Antibody replacements against a DUF493 family protein

A phenylalanine, set in a helix beside a leucine and a lysine, is the landmark of this site on a DUF493 family protein from a Flavobacteriales bacterium. From there the surface runs across strands bearing isoleucines, tyrosines and lysines, and takes in both ends of the chain. All structures and outcomes here are computed predictions, judged at the interface, and none is measured.

Target sequence: MRIFAADMDDEKREDLRQKLEAFHTWPSVYIYKFIFPTDIDKLAELKERFPEDVEYSLKSSSTGKYTSVTIKEMVLSADVIFQRYEDVSEIEGIISL

Starting antibody Fv: VH: EVKLHQSGAELVNPGASVKISCKAPGYSSKGELTEWVKQRPGHGLEWIGEIVPGFPFLNYNEKFKDKATFTADTSSNTAYMQLSSLTSDDSAVYYCAKGFLAYWGQGTTVTVSS VL: DIELTQSPSSMYASLGERVTITCKASQDIYKEVNWFQQKPGKSPKTLIYHIFLNADGVPSRFSGSGSGQDYSLIISSLEFEDMGIYYCLQSADDEDTFGGGTKLELK

Structure prediction before any mutation:
Amino acid sequence: MRIFAADMDDEKREDLRQKLEAFHTWPSVYIYKFIFPTDIDKLAELKERFPEDVEYSLKSSSTGKYTSVTIKEMVLSADVIFQRYEDVSEIEGIISL
Amino acid sequence: EVKLHQSGAELVNPGASVKISCKAPGYSSKGELTEWVKQRPGHGLEWIGEIVPGFPFLNYNEKFKDKATFTADTSSNTAYMQLSSLTSDDSAVYYCAKGFLAYWGQGTTVTVSS
Amino acid sequence: DIELTQSPSSMYASLGERVTITCKASQDIYKEVNWFQQKPGKSPKTLIYHIFLNADGVPSRFSGSGSGQDYSLIISSLEFEDMGIYYCLQSADDEDTFGGGTKLELK
């Protein structure tokens, strides 16, 4: 199941936010996973949505046509997590896992 | 209720190959991840890997990268896993799942004869 | 390679009991733990996913908890339908790893 959907209604979003706040003591590490067609411009667009000091781990598909990115960020709240997913949703062709 | 339909049971000789199908409901998954899982008695569940239909994205568990090959046909909403060079260790139930392991197929039993 | 150790491997419990199943990771998995139930002859069913969220239709008596390397699935009051095998899975790295499973049987 995907945690975040770009069209999530406000009630579901608030319920998820409260659960994330309940289960974390901030600051806490959150792990994002994205996949997209291998494209240096897409990677650059993705990196622009995150602070410069986050940890990236890259893996290419077996054919080299797709890139998988795992991002570990020390986040201060659930609202930061939502903001990241919303910002990345603006990038065409990126799948959030 | 969403159900994935897998191909039927296979009885095969050692050294052969088998191809298991996994069909989703009659609409496109729009890049939904398909995952494959092995279950052998006494060994529990093992994650084999994943494919995103419609994208050439494949991620294999290192243990299975020389055993399993994933393909997909987006026009028929069907994912495939081929298992090669079969041995008795490959006798298991194989599951497909979608939506980050949210919906599961019924399983396909593969039996490699001795 | 992240290893998960599930405990116990099997257990008996009575109706209405609180049941706790544990999953210990070889390194921090940042709460990226999922829990599955499998009944005999059936496919696995997702119970708990991503940071202790109950899947749709999963009763509130099921809950997940933990941090760092130590995680638990809790059944607050065991019901007859809860018999089966329970698995944890970590998804903190690029390769998912299952725990060994816990068989839950009624006394």

Antibody residues are marked HC or LC, for heavy or light chain, and are numbered sequentially along each chain. Unmarked residues belong to the target. Each design is made from, and compared with, the parent sequence, the best one so far.

LC Phe52Ala removes a CDR-L2 ring that rests against the helix at Phe23. Predicted binding is weaker, and the parent sequence stays. No reliable pose emerges, so the ring's contact may matter in this background, but there is no structure to confirm it.

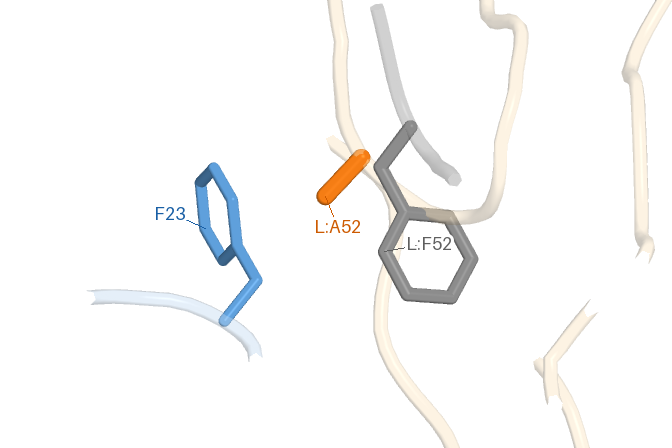
LC Phe52Ala beside Phe23, with the old side chain gray, the new one orange and target residues blue. The close-ups each come from a single predicted structure, whose polar contacts are dashed; a bond that most other predictions lack is treated as absent in the text.

HC Gly31Lys adds a long, charged side chain in CDR-H1, where the glycine only grazes Arg2 and Ile95. It is predicted to strengthen binding and becomes the parent sequence. The lysine finds no steady partner on the target, so the contacts leave the gain unexplained.

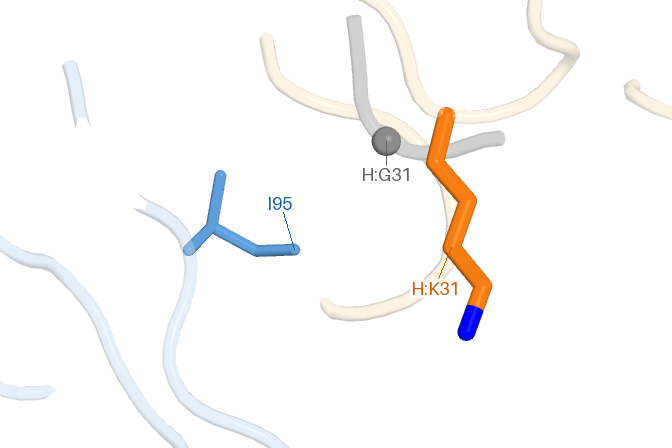
HC Gly31Lys near Ile95.

LC Tyr30Phe + LC Asp94Leu alters a ring lying against Val29, Ile31 and Lys72, and a carboxylate paired with Lys59. The design comes out behind in the prediction. The phenylalanine keeps the tyrosine's neighbours, while the leucine lies against Lys59 and Ser68 but cannot offset a charge. The lost salt bridge is the likelier cost, though the missing hydroxyl could contribute.

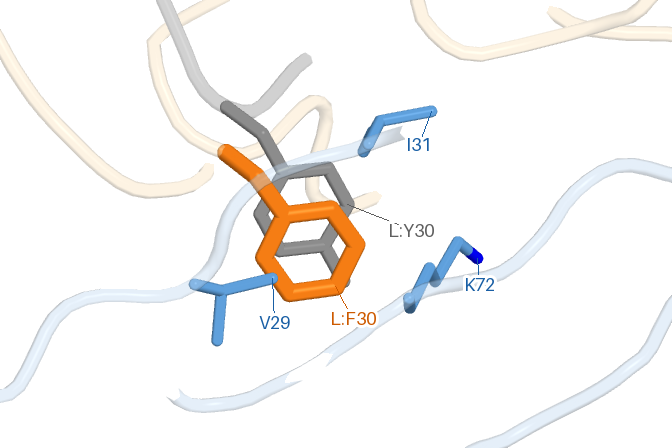
LC Tyr30Phe with Val29, Ile31 and Lys72.

HC Gly99Tyr + LC Ala92Pro replaces two small residues, the glycine just reaching Met1 and the alanine brushing Ile31 and Lys33. This pair is predicted to bind worse. The pose moves: HC Tyr99 and HC Phe100 form main-chain hydrogen bonds with Met1, but HC Val52 leaves Ile35, and the backbones of LC Ser91 and LC Asp93 release Lys33. A proline between those two may distort the loop that holds the lysine.

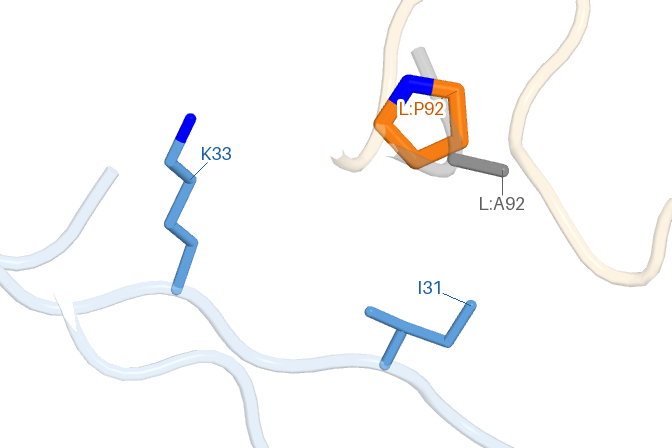
LC Ala92Pro with Ile31 and Lys33.

LC Glu32Ile + LC Phe52Leu + LC Leu53Ile changes a light contact with Arg2 and Ile31, the ring on Phe23, and a leucine against Leu16 and Lys19. Predicted binding is far weaker. Without a dependable pose, the loss cannot be assigned to any one replacement.

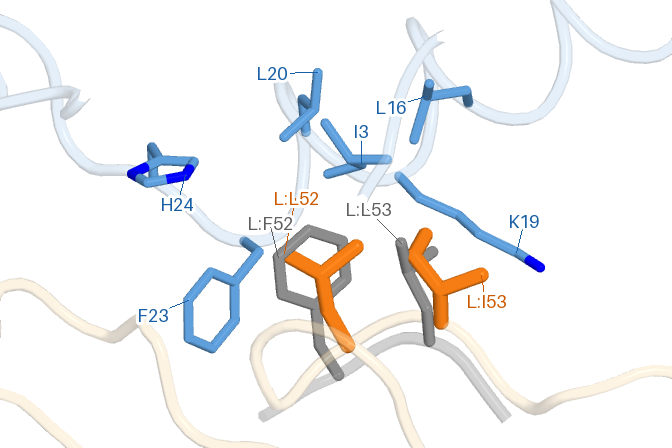
LC Phe52Leu + LC Leu53Ile, with Leu16, Lys19, Leu20 and Phe23.

HC Pro56Gly + HC Phe57Val + LC Phe52Ala shrinks a proline that skims Tyr66, a ring against Ile35 and Ser68, and the ring on Phe23. The result is less likely to bind, by the model. In a shifted pose, LC Ala52 still meets Phe23 and LC Lys31 bonds to that residue's backbone. However, the glycine has no steady contact, the valine only grazes Ser62, and HC Phe55 leaves Phe36 and Pro37. Stripping CDR-H2 of bulk and stiffness plausibly loosens this side.

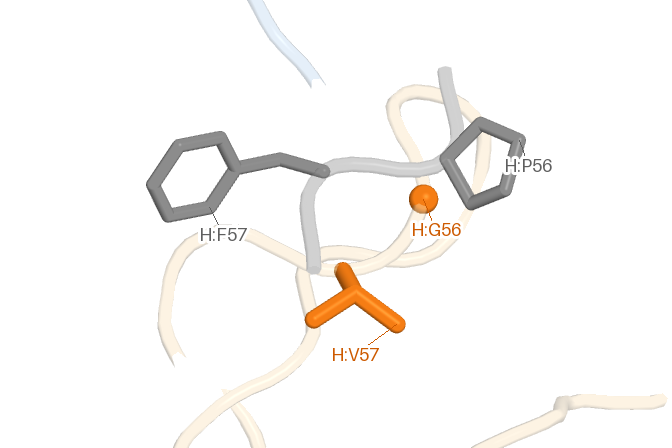
HC Phe57Val + HC Pro56Gly, with the old binder laid onto the new pose and no target residue close enough to draw.

HC Val52Thr + HC Phe57Ser + LC His50Phe puts hydroxyls at two positions touching Ile35, the second also touching Ser68, and replaces a histidine against Ile3. It falls far behind in the prediction and yields no trustworthy pose. Polar groups should suit Ile35 poorly, although the histidine replacement may share the blame.

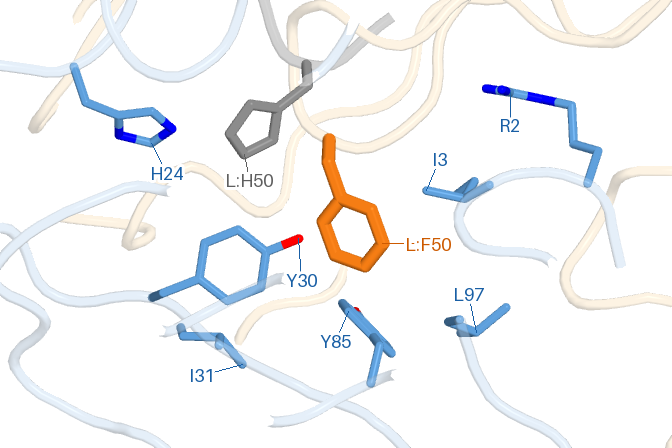
LC His50Phe among Ile3, His24 and Tyr30.

HC Phe55Trp + HC Phe57Ile enlarges a ring contacting Ile35, Phe36, Pro37, Tyr66 and Ile95, and removes the one on Ile35 and Ser68. Together they are predicted to weaken binding. Tryptophan keeps the same partners, whereas isoleucine barely reaches Ser61, and HC Leu58 now meets Ile35 and Tyr66. That leucine may be an inadequate substitute for the ring of HC Phe57.

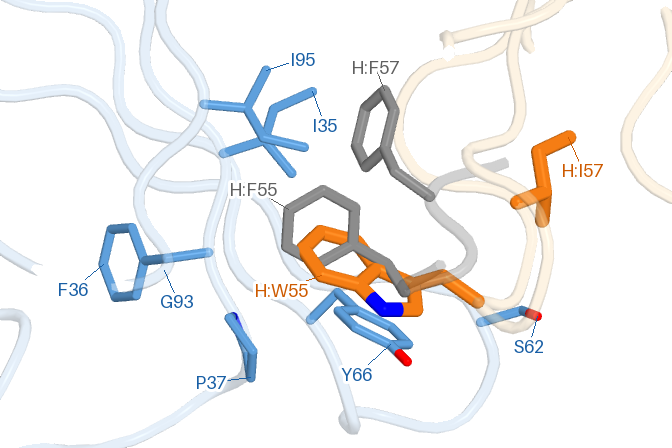
HC Phe55Trp + HC Phe57Ile, with Ile35, Phe36, Pro37, Tyr66 and Ile95.

HC Phe55Ile + HC Leu58Gln trims that same broadly contacting HC Phe55 and replaces a leucine with no steady partner. The design comes out ahead in the prediction and is the new parent sequence. Isoleucine retains only Tyr66, but glutamine hydrogen-bonds to Ser62, HC Pro56 settles against Lys65, and LC Glu95 pairs with Lys59. A better fit to this polar edge may outweigh the lost packing, though neither replacement is tested alone.

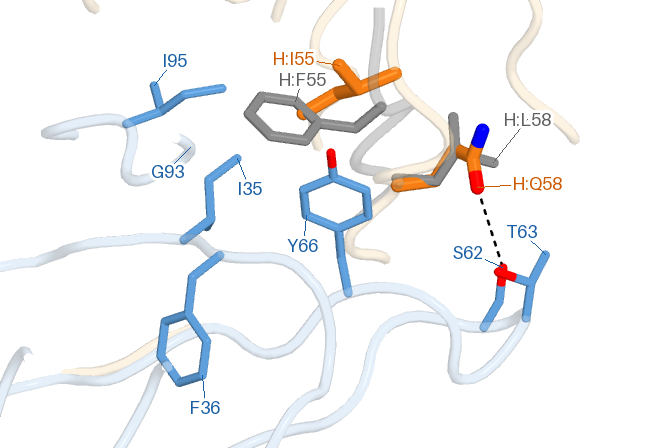
HC Phe55Ile + HC Leu58Gln, with Ile35, Ser62, Thr63 and Tyr66.

LC Lys31Tyr replaces a CDR-L1 lysine lying against His24. Predicted binding is stronger, and the tyrosine is carried forward. It contacts both Phe23 and His24, probably because a flat ring covers these aromatic neighbours better than a flexible, charged chain does.

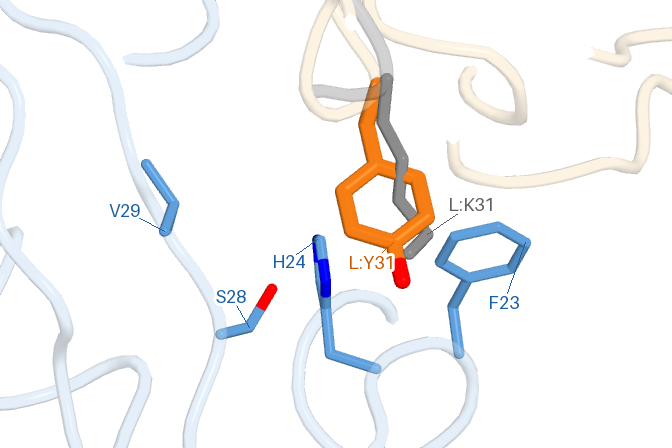
LC Lys31Tyr with Phe23 and His24.

HC Val52Ile + HC Phe100Tyr + LC Glu32Asn alters the valine on Ile35, the ring among Met1, Arg2 and Leu97, and the glutamate against Ile31. This design is predicted to bind much worse. The isoleucine meets Ile95 instead of Ile35, the tyrosine gains a main-chain bond to Met1 but loses Leu97, and the asparagine hardly reaches Ile31. LC Tyr31 and LC Ile51 also leave Phe23, suggesting that these modest changes together unseat much of the interface.

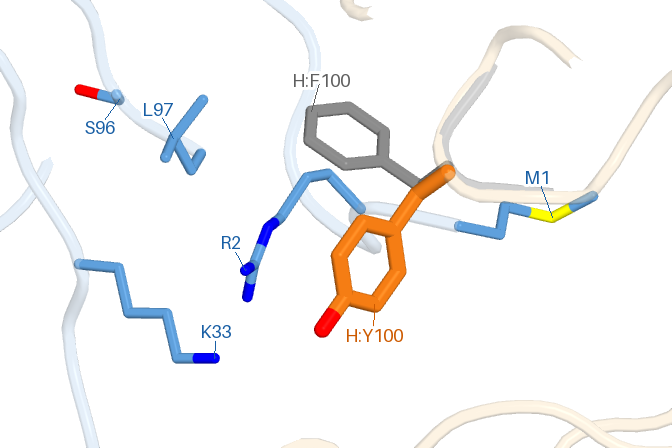
HC Phe100Tyr with Met1, Arg2 and Leu97.

HC Gln58Thr + LC Glu95Tyr replaces the hydrogen-bond partner of Ser62 and a salt-bridge partner of Lys59. Binding is predicted to weaken. Threonine still bonds to Ser62, through its backbone, but tyrosine only brushes Lys59. LC Asp94 loses its salt bridge too, and HC Val52 leaves Ile35. Leaving Lys59 unpaired is the most plausible cost.

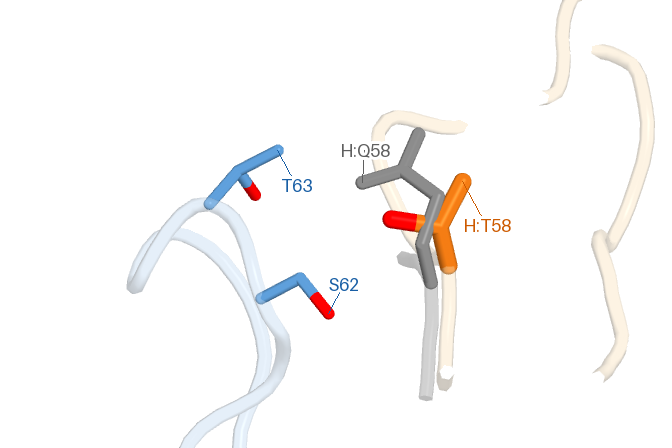
HC Gln58Thr with Ser62 and Thr63.

HC Leu33Pro + HC Phe100Tyr + LC Phe52Ala changes a leucine on Leu97, the ring among Met1, Arg2 and Leu97, and a ring that now spans Lys19, Leu20 and Phe23. The combination trails the parent sequence in the prediction. Proline and tyrosine keep their predecessors' partners, while alanine keeps only Phe23. New contacts form with Ile95 and Phe23, but HC Pro56 leaves Lys65 and Tyr66, and HC Tyr60 leaves Ser62. That loosening of CDR-H2 may explain the result.

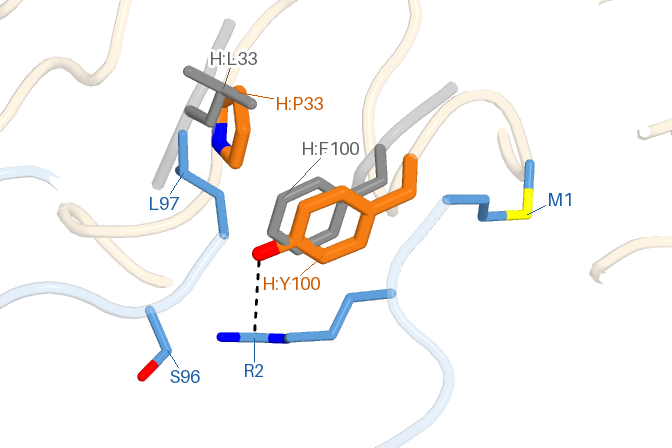
HC Phe100Tyr + HC Leu33Pro, with Met1, Arg2 and Leu97.

LC Ala92Leu enlarges a CDR-L3 residue in light contact with Ile31, Lys33 and Thr70. Predicted binding is much weaker. The leucine lies against Ile31 and its backbone bonds to Lys33, yet HC Phe57 loses Ser61, HC Tyr60 loses Ser62, and LC Glu95 loses its salt bridge to Lys59. Extra bulk here probably wedges the neighbouring surfaces apart.

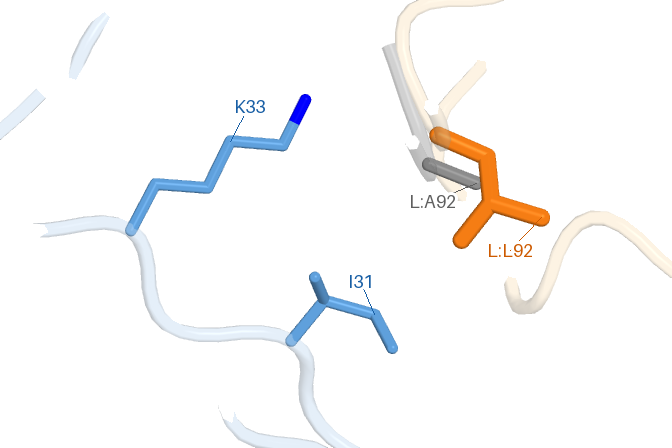
LC Ala92Leu with Ile31 and Lys33.

LC Tyr30Arg + LC Phe52Trp + LC Asp93Asn changes the ring on Val29, Ile31 and Lys72, the ring on Lys19, Leu20 and Phe23, and a residue whose backbone bonds to Lys33. It is far less likely to bind, by the model, and gives no reliable pose. Adding positive charge and removing negative charge near target lysines could be unfavorable, as could crowding the helix.

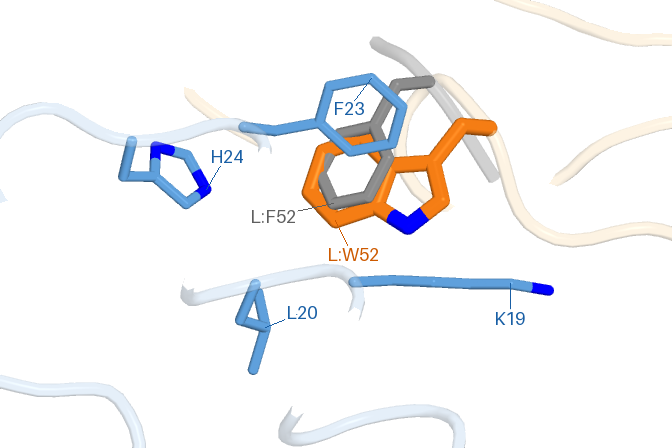
LC Phe52Trp with Lys19, Leu20, Phe23 and His24.

LC Val33Leu + LC Phe52Ala + LC Ala55Glu combines two positions lacking steady target contact with removal of the ring on Lys19, Leu20 and Phe23. The design is predicted to bind better and becomes the parent sequence. The new leucine and glutamate also make no steady contact. Alanine keeps Phe23, LC His50 and LC Leu53 join it there, and LC Tyr31 bonds to the backbone of Thr25, while some contacts with Lys59, Ser61 and Ser62 lapse. The smaller residue may let its neighbours close around Phe23, but since it loses on its own in the starting antibody, any benefit seems to depend on context.

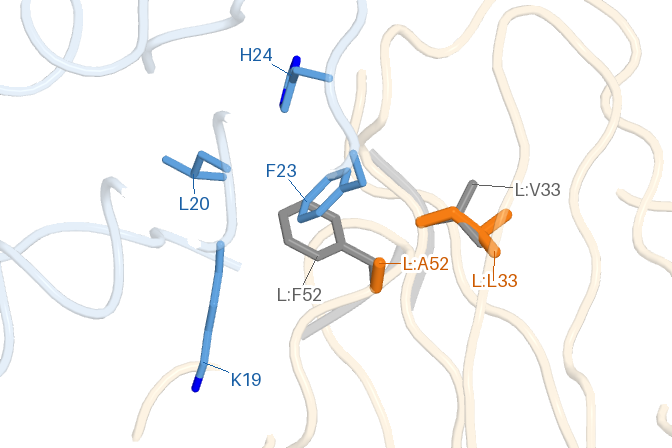
LC Phe52Ala + LC Val33Leu, with Lys19, Leu20, Phe23 and His24.

This last design is the best overall, with a confidently modelled interface and predicted binding far stronger than the start's. It carries HC Gly31Lys + HC Phe55Ile + HC Leu58Gln + LC Lys31Tyr + LC Val33Leu + LC Phe52Ala + LC Ala55Glu.

Final sequence: VH: EVKLHQSGAELVNPGASVKISCKAPGYSSKKELTEWVKQRPGHGLEWIGEIVPGIPFQNYNEKFKDKATFTADTSSNTAYMQLSSLTSDDSAVYYCAKGFLAYWGQGTTVTVSS VL: DIELTQSPSSMYASLGERVTITCKASQDIYYELNWFQQKPGKSPKTLIYHIALNEDGVPSRFSGSGSGQDYSLIISSLEFEDMGIYYCLQSADDEDTFGGGTKLELK

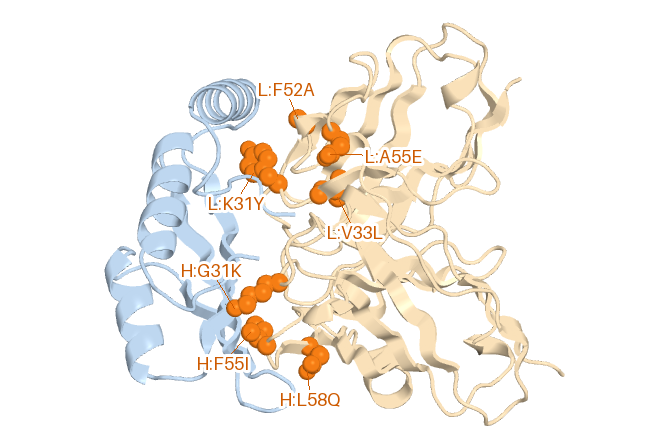
The final complex, with the target pale blue, the binder pale orange and side chains that differ from the start as orange spheres.

Against this target, the predictions favor surrounding Phe23 and His24 with aromatic and nonpolar side chains: LC Tyr31, LC His50, LC Ile51 and LC Leu53, with alanine sufficient at LC position 52 in this setting. They favor keeping LC Tyr30 over Val29 and Ile31, HC Val52 and the ring of HC Phe57 on Ile35, HC Ile55 and HC Pro56 at Tyr66, and HC Phe100 between the target's two ends. Lys59 appears to want a carboxylate, supplied by LC Asp94, while Lys33 is held by the backbone on either side of a small LC Ala92. The predictions disfavor bulk at that alanine and, on the less certain evidence of combined replacements, losing the HC Phe57 ring, placing polar groups against Ile35, or removing the acidic partners of Lys59.